Client: The target is the BRCT domain of the DNA-binding protein RAP1 from Saccharomyces cerevisiae: VSGPPLSNMKFYLNRDADAHDSLNDIDQLARLIRANGGEVLDSKPRESKENVFIVSPYNHTNLPTVTPTYIKACCQSNSLLNMENYLV

The starting design is a 78-residue minibinder: MSEEERKKLLKERKEVAEVLNRLENIRDDYEKALKEAKATKGPKSPESKMLEAIIANLSASIREVLDVFITIDRKLKQ

The two are predicted to dock like this:
Amino acid sequence: VSGPPLSNMKFYLNRDADAHDSLNDIDQLARLIRANGGEVLDSKPRESKENVFIVSPYNHTNLPTVTPTYIKACCQSNSLLNMENYLV
Amino acid sequence: MSEEERKKLLKERKEVAEVLNRLENIRDDYEKALKEAKATKGPKSPESKMLEAIIANLSASIREVLDVFITIDRKLKQ
């Protein structure tokens, strides 16, 4: 494998989603992303950009959004999984 | 549900989503201003404290609008 599974990936974690338990450990998820080569963004992206994703159980932005389960699955498998089944 | 009810819910979800996105963008702008105020005037400055209060109020509003979005979204997915 050529590097950590989330290399070159950038994620914005939707902090307001914690009321629905999907991101109730947002700090742990951020640490997981960083430990696996990814970048955690401080600001919500306002437009679609290559390799930039929102992590949330719902999609109100119409920007590329994946569930937190995608992050966990990629890290557990040590590979960048096809995100098709994890898109919101 | 009827097709007319579904079309109404889709329109409402889109409208709520637009409000939610605008509030989130405004909060992000205030968070940038807070970073600058903390760096230039100190984290306990009146300016920093005012920005923190504005952000807290925006966050509360965002949570309320998000709850509306999620409610509509759940109805559409039943």

Where do they meet?

Consultant: Mostly at target loops, which present N14, R15 and D16, the basic pair K44 and R46, and the stretch from Y58 to T61. The binder's first helix runs past target H60, K44 and R46, while its second lays hydrophobic side chains against target D16, Y58 and H60. All structures and effects on binding here are a model's predictions, not measurements. Each trial is compared with the template, the best design up to that point.

Client: What does the replacement E24Q do in the binder's first helix?

Consultant: It makes the design more likely to bind, by the model. E24 forms a salt bridge with target K44 and a hydrogen bond with H60, but sits near the negatively charged D16. Q24 hydrogen-bonds to target N14, D16 and H60 and still rests against K44. Trading repulsion for hydrogen bonds apparently outweighs the lost salt bridge. This becomes the template.

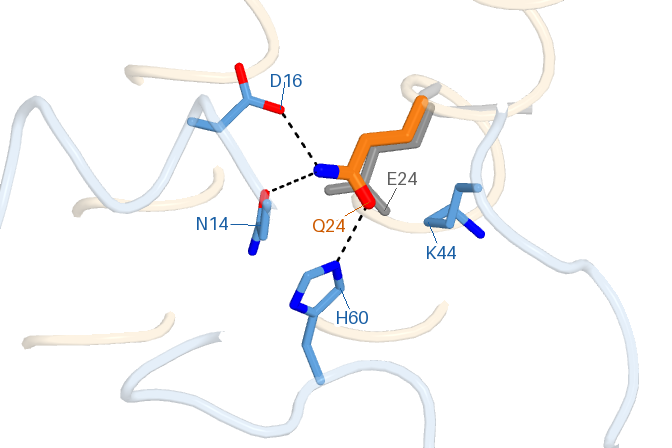
E24Q with target N14, D16, K44 and H60, with the old side chain in gray, the new one in orange and target residues in blue. The close-ups each come from a single predicted structure, whose polar contacts are dashed; the text goes by what most predictions agree on, which may be fewer bonds.

Client: And F69S, in the second helix?

Consultant: That is predicted to be very harmful. F69 lies against target H60, and with serine the model cannot place the binder reliably. A small hydroxyl group probably cannot replace the aromatic ring's broad surface. F69 stays.

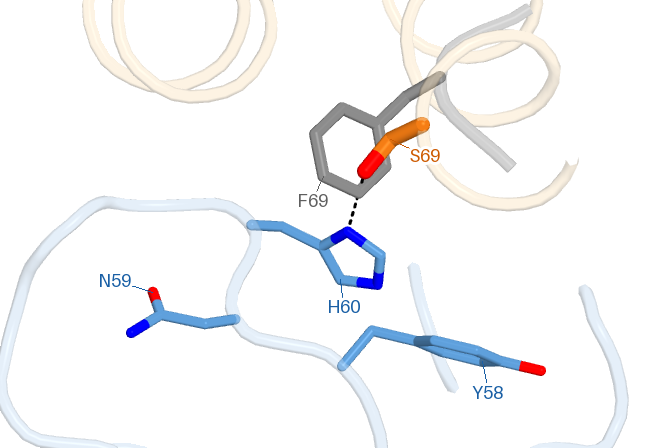
F69S with target Y58, N59 and H60.

Client: What about F69N?

Consultant: By the model, the design is again far less likely to bind, and its position is uncertain. Asparagine is larger than serine but still polar, so both results suggest that the surface around target H60 favors a large hydrophobic partner here.

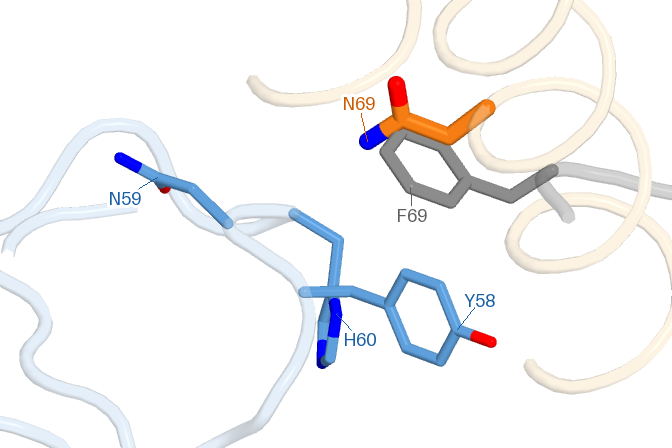
F69N with target Y58, N59 and H60.

Client: How does N21G fare in the first helix?

Consultant: It is predicted to be harmful. N21 hydrogen-bonds to target K44 and the backbone of H60, and fits against H60 and T61. Glycine only grazes K44, and binder Q24 also loses its bond to H60. The missing side chain is a likely cause, though glycine can also destabilize a helix.

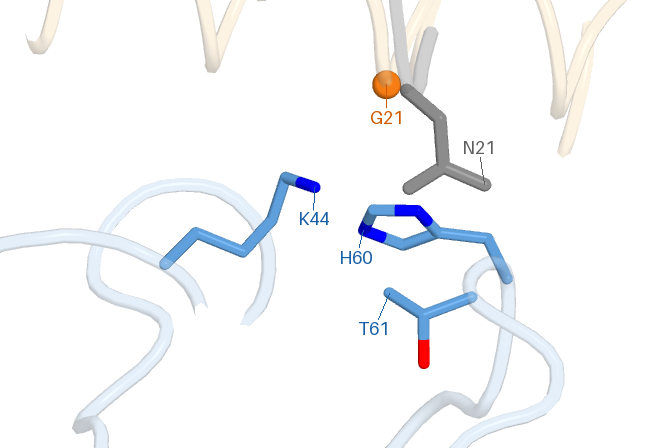
N21G with target K44, H60 and T61.

Client: What happens with Q24E, D67K and D73T together?

Consultant: The design is less likely to bind, by the model. E24 regains the salt bridge to target K44, but gives up the hydrogen bonds to N14 and D16 and again puts a negative charge near D16. In the second helix, position 67 touches target H20 either way, while position 73 loses a faint contact with Y58. The reversal at 24 fits the first trial, but the other replacements' effects cannot be separated. None is kept.

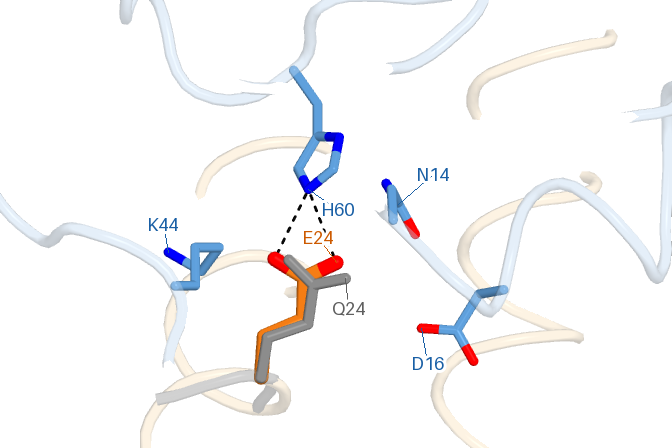
Q24E with target N14, D16, K44 and H60.

Client: What about L20Y, in the first helix?

Consultant: The prediction is that it is very harmful. L20 sits against target H60. Tyrosine keeps that contact and reaches D16, but nearby hydrogen bonds shift: binder Q24 loses its bond to H60, and N21 trades one to K44 for one to H60. The larger ring may crowd this polar network.

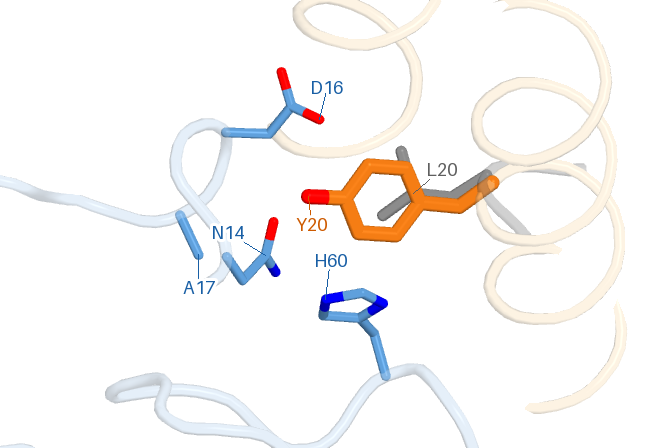
L20Y with target N14, D16, A17 and H60.

Client: And the combination of Q24S, N25Q and D67Q?

Consultant: By the model, that design is much less likely to bind. S24 hydrogen-bonds to target K44 in place of N14, D16 and H60, perhaps because serine lacks glutamine's reach. Its neighbor Q25 bonds to target R46 but loses the bond N25 makes to K44, and Q67 only brushes H20. No single replacement can be blamed, and the template stands.

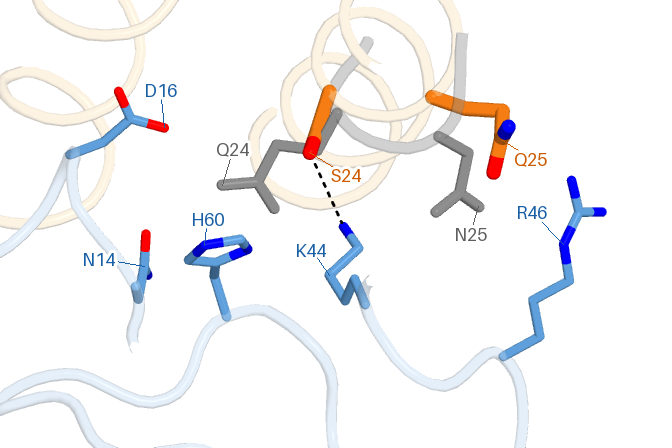
Q24S and N25Q with target N14, D16, K44, R46 and H60.

Client: How do L20I, N25D and S48A fare together?

Consultant: They are predicted to be slightly helpful. Where N25 makes hydrogen bonds, D25 forms salt bridges with target K44 and R46, a sensible match for that positive patch. I20 preserves the contact with target H60, and position 48, in the second helix, has no lasting target contact either way. The charge pairing is a plausible source of the gain, but it is not isolated. All three enter the template.

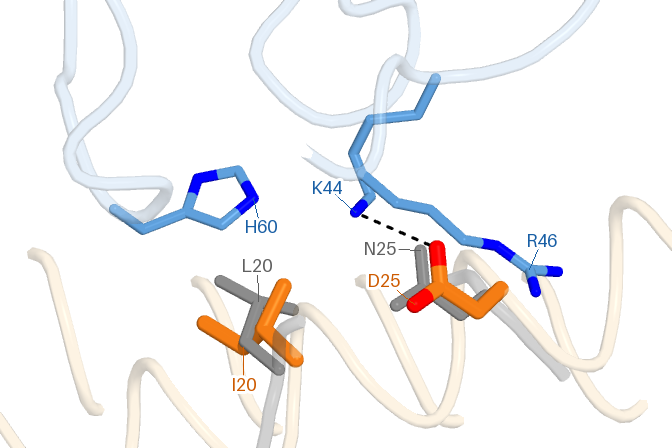
N25D and L20I with target K44, R46 and H60.

Client: What does N21D do on that template?

Consultant: It leaves the design less likely to bind, by the model. D21 gains a salt bridge with target K44 but loses asparagine's hydrogen bonds to H60 and its contact with T61. Unlike an amide, a carboxylate cannot donate a hydrogen bond to a backbone carbonyl, which may explain the poor trade.

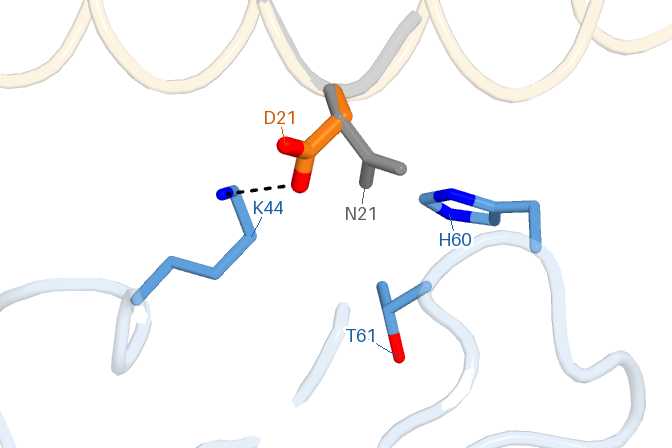
N21D with target K44, H60 and T61.

Client: And A17Q, a turn earlier in the same helix?

Consultant: That replacement is predicted to be very harmful. Like alanine, Q17 touches target H60, and it adds a hydrogen bond to the backbone of N59. However, binder N21 loses its bonds to H60 and bonds to the backbone of T61 instead. The longer side chain seems to disturb its neighbor's fit.

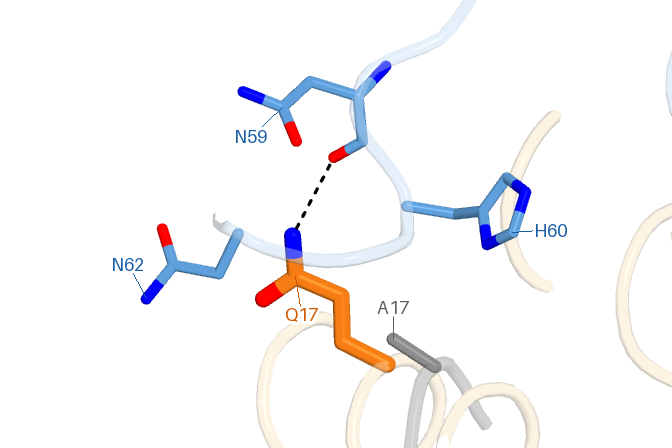
A17Q with target N59, H60 and N62.

Client: What about N21E?

Consultant: Binding becomes far less likely, by the model. E21 forms a salt bridge with target K44 and still reaches H60 and T61, but the bond to the H60 backbone disappears. Binder D25 also loses its salt bridge with target R46. Glycine, aspartate and glutamate all lack that backbone bond, which suggests it matters.

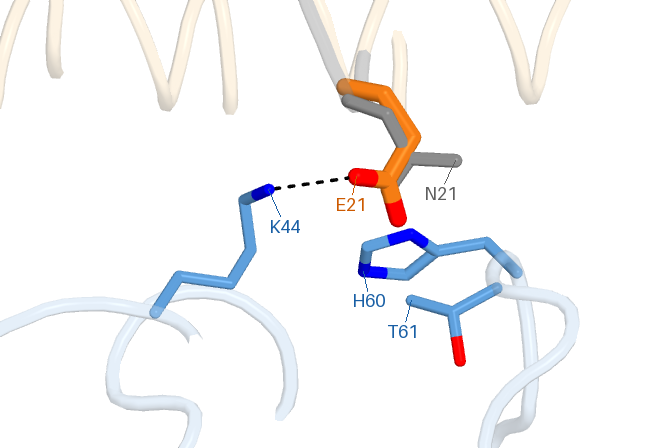
N21E with target K44, H60 and T61.

Client: How does I62K fare in the second helix?

Consultant: It is predicted to be very harmful. I62 rests against target D16, so lysine might seem to offer a salt bridge, yet the model finds no dependable arrangement for the complex. The contacts therefore cannot give the cause, though lost hydrophobic packing is a possibility.

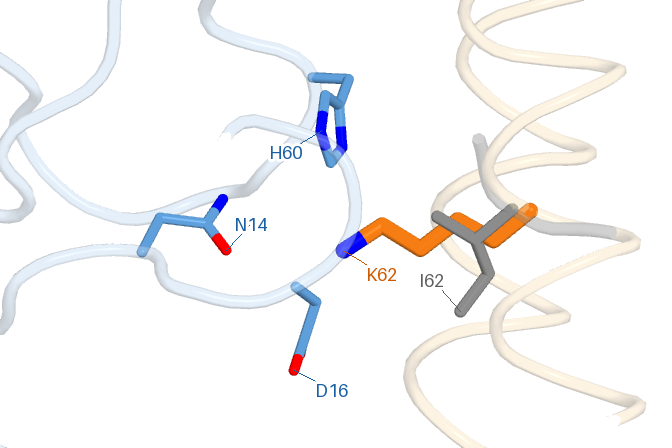
I62K with target N14, D16 and H60, with the old binder laid onto the new pose.

Client: And I20R?

Consultant: By the model, the design is much less likely to bind. I20 lies against target H60, whereas with arginine the binder's placement is uncertain. Taken with the tyrosine result, this suggests that the position suits a moderate aliphatic side chain.

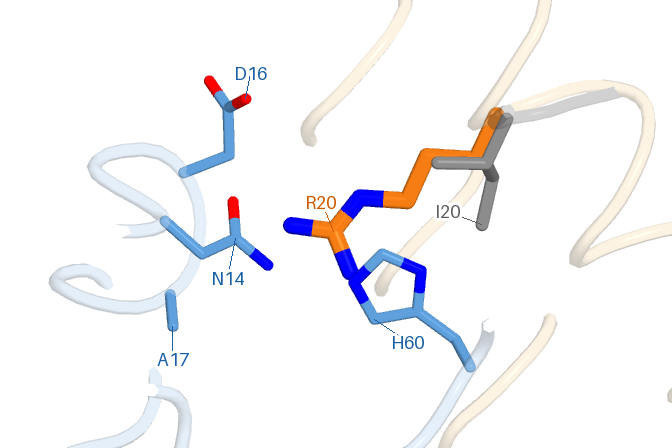
I20R with target N14, D16, A17 and H60.

Client: What comes of N21E, Q24E and D67K together?

Consultant: The set is predicted to be harmful. E21 only skims target K44, H60 and T61, and E24 exchanges its bonds to N14 and D16 for a K44 salt bridge and a like charge near D16. Position 67 remains marginal at target H20. Binder R27, D28 and E31 gain contacts with target R15, which might explain why the setback is smaller than with N21E alone. The template is unchanged.

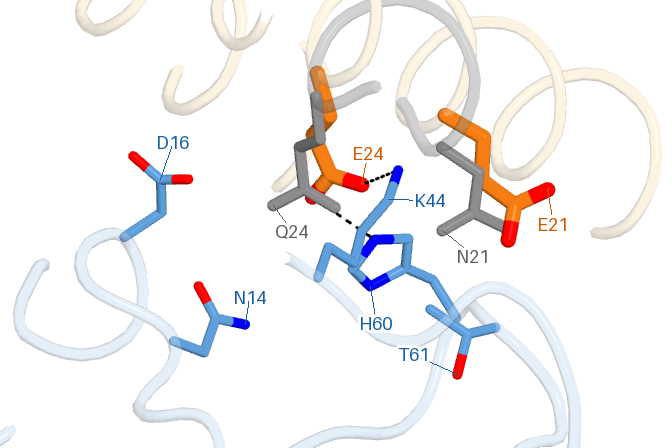
Q24E and N21E with target N14, D16, K44, H60 and T61.

Client: What does L66F do in the second helix?

Consultant: It makes binding more likely, by the model. L66 touches target D16 and A17, and phenylalanine keeps both while extending to Y58 and H60. Binder N21 gains a hydrogen bond to target K44, although D29 loses its salt bridge with R46. The ring probably fills the space between the target loops more completely. F66 joins the template.

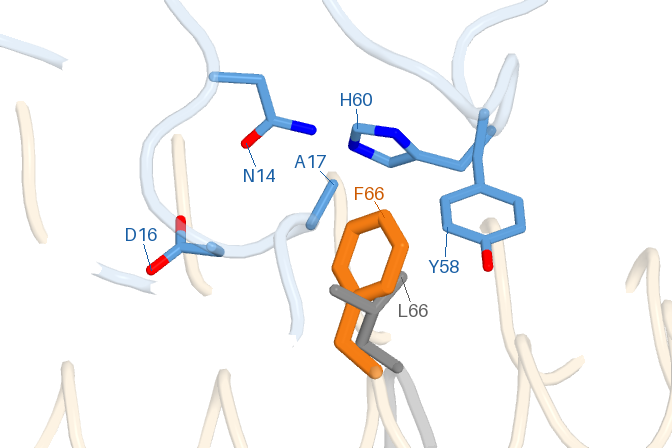
L66F with target N14, D16, A17, Y58 and H60.

Client: And Q24E, D25N and F66E together?

Consultant: They are predicted to be very harmful. E24 and E66 both put negative charge near target D16. E66 hydrogen-bonds to Y58 but loses the ring's contacts with target A17 and H60, while N25 makes hydrogen bonds to K44 and R46 in place of salt bridges. Binder N21 loses contacts too. Each change could contribute, and none is kept.

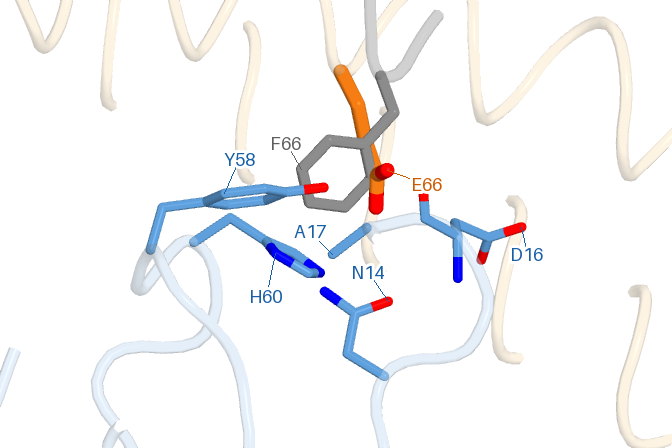
F66E with target N14, D16, A17, Y58 and H60.

Client: Which design is best overall?

Consultant: The one carrying L20I, E24Q, N25D, S48A and L66F: MSEEERKKLLKERKEVAEVINRLQDIRDDYEKALKEAKATKGPKSPEAKMLEAIIANLSASIREVFDVFITIDRKLKQ

By the model, it is far more likely to bind than the starting design, and its interface is predicted with confidence.

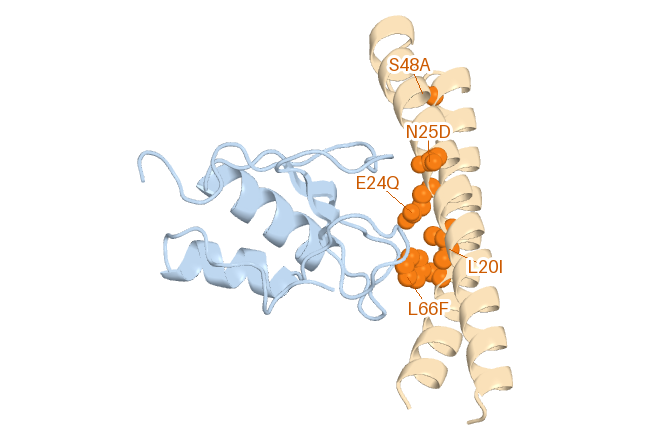
The whole final complex, with the target in pale blue, the binder in pale orange and side chains that differ from the start as orange spheres.

Client: So what does this target want from a binder?

Consultant: The predictions favor closely fitted nonpolar side chains around target H60 and Y58: a small alanine at binder position 17, isoleucine or leucine at 20, and phenylalanine at 66 and 69, with isoleucine at 62 against target D16. Beside these they favor neutral amides, with binder N21 reaching the H60 backbone and Q24 linking target N14, D16 and H60. Aspartate at 25 appears to suit target K44 and R46, though the evidence is a slight gain shared with other replacements.

They disfavor long or bulky replacements at 17 and 20, small polar residues at 69, lysine at 62, glycine at 21, and acids at 21, 24 and probably 66. In these predictions, a salt bridge to target K44 is a poor bargain when it costs the hydrogen bonds around D16 and H60.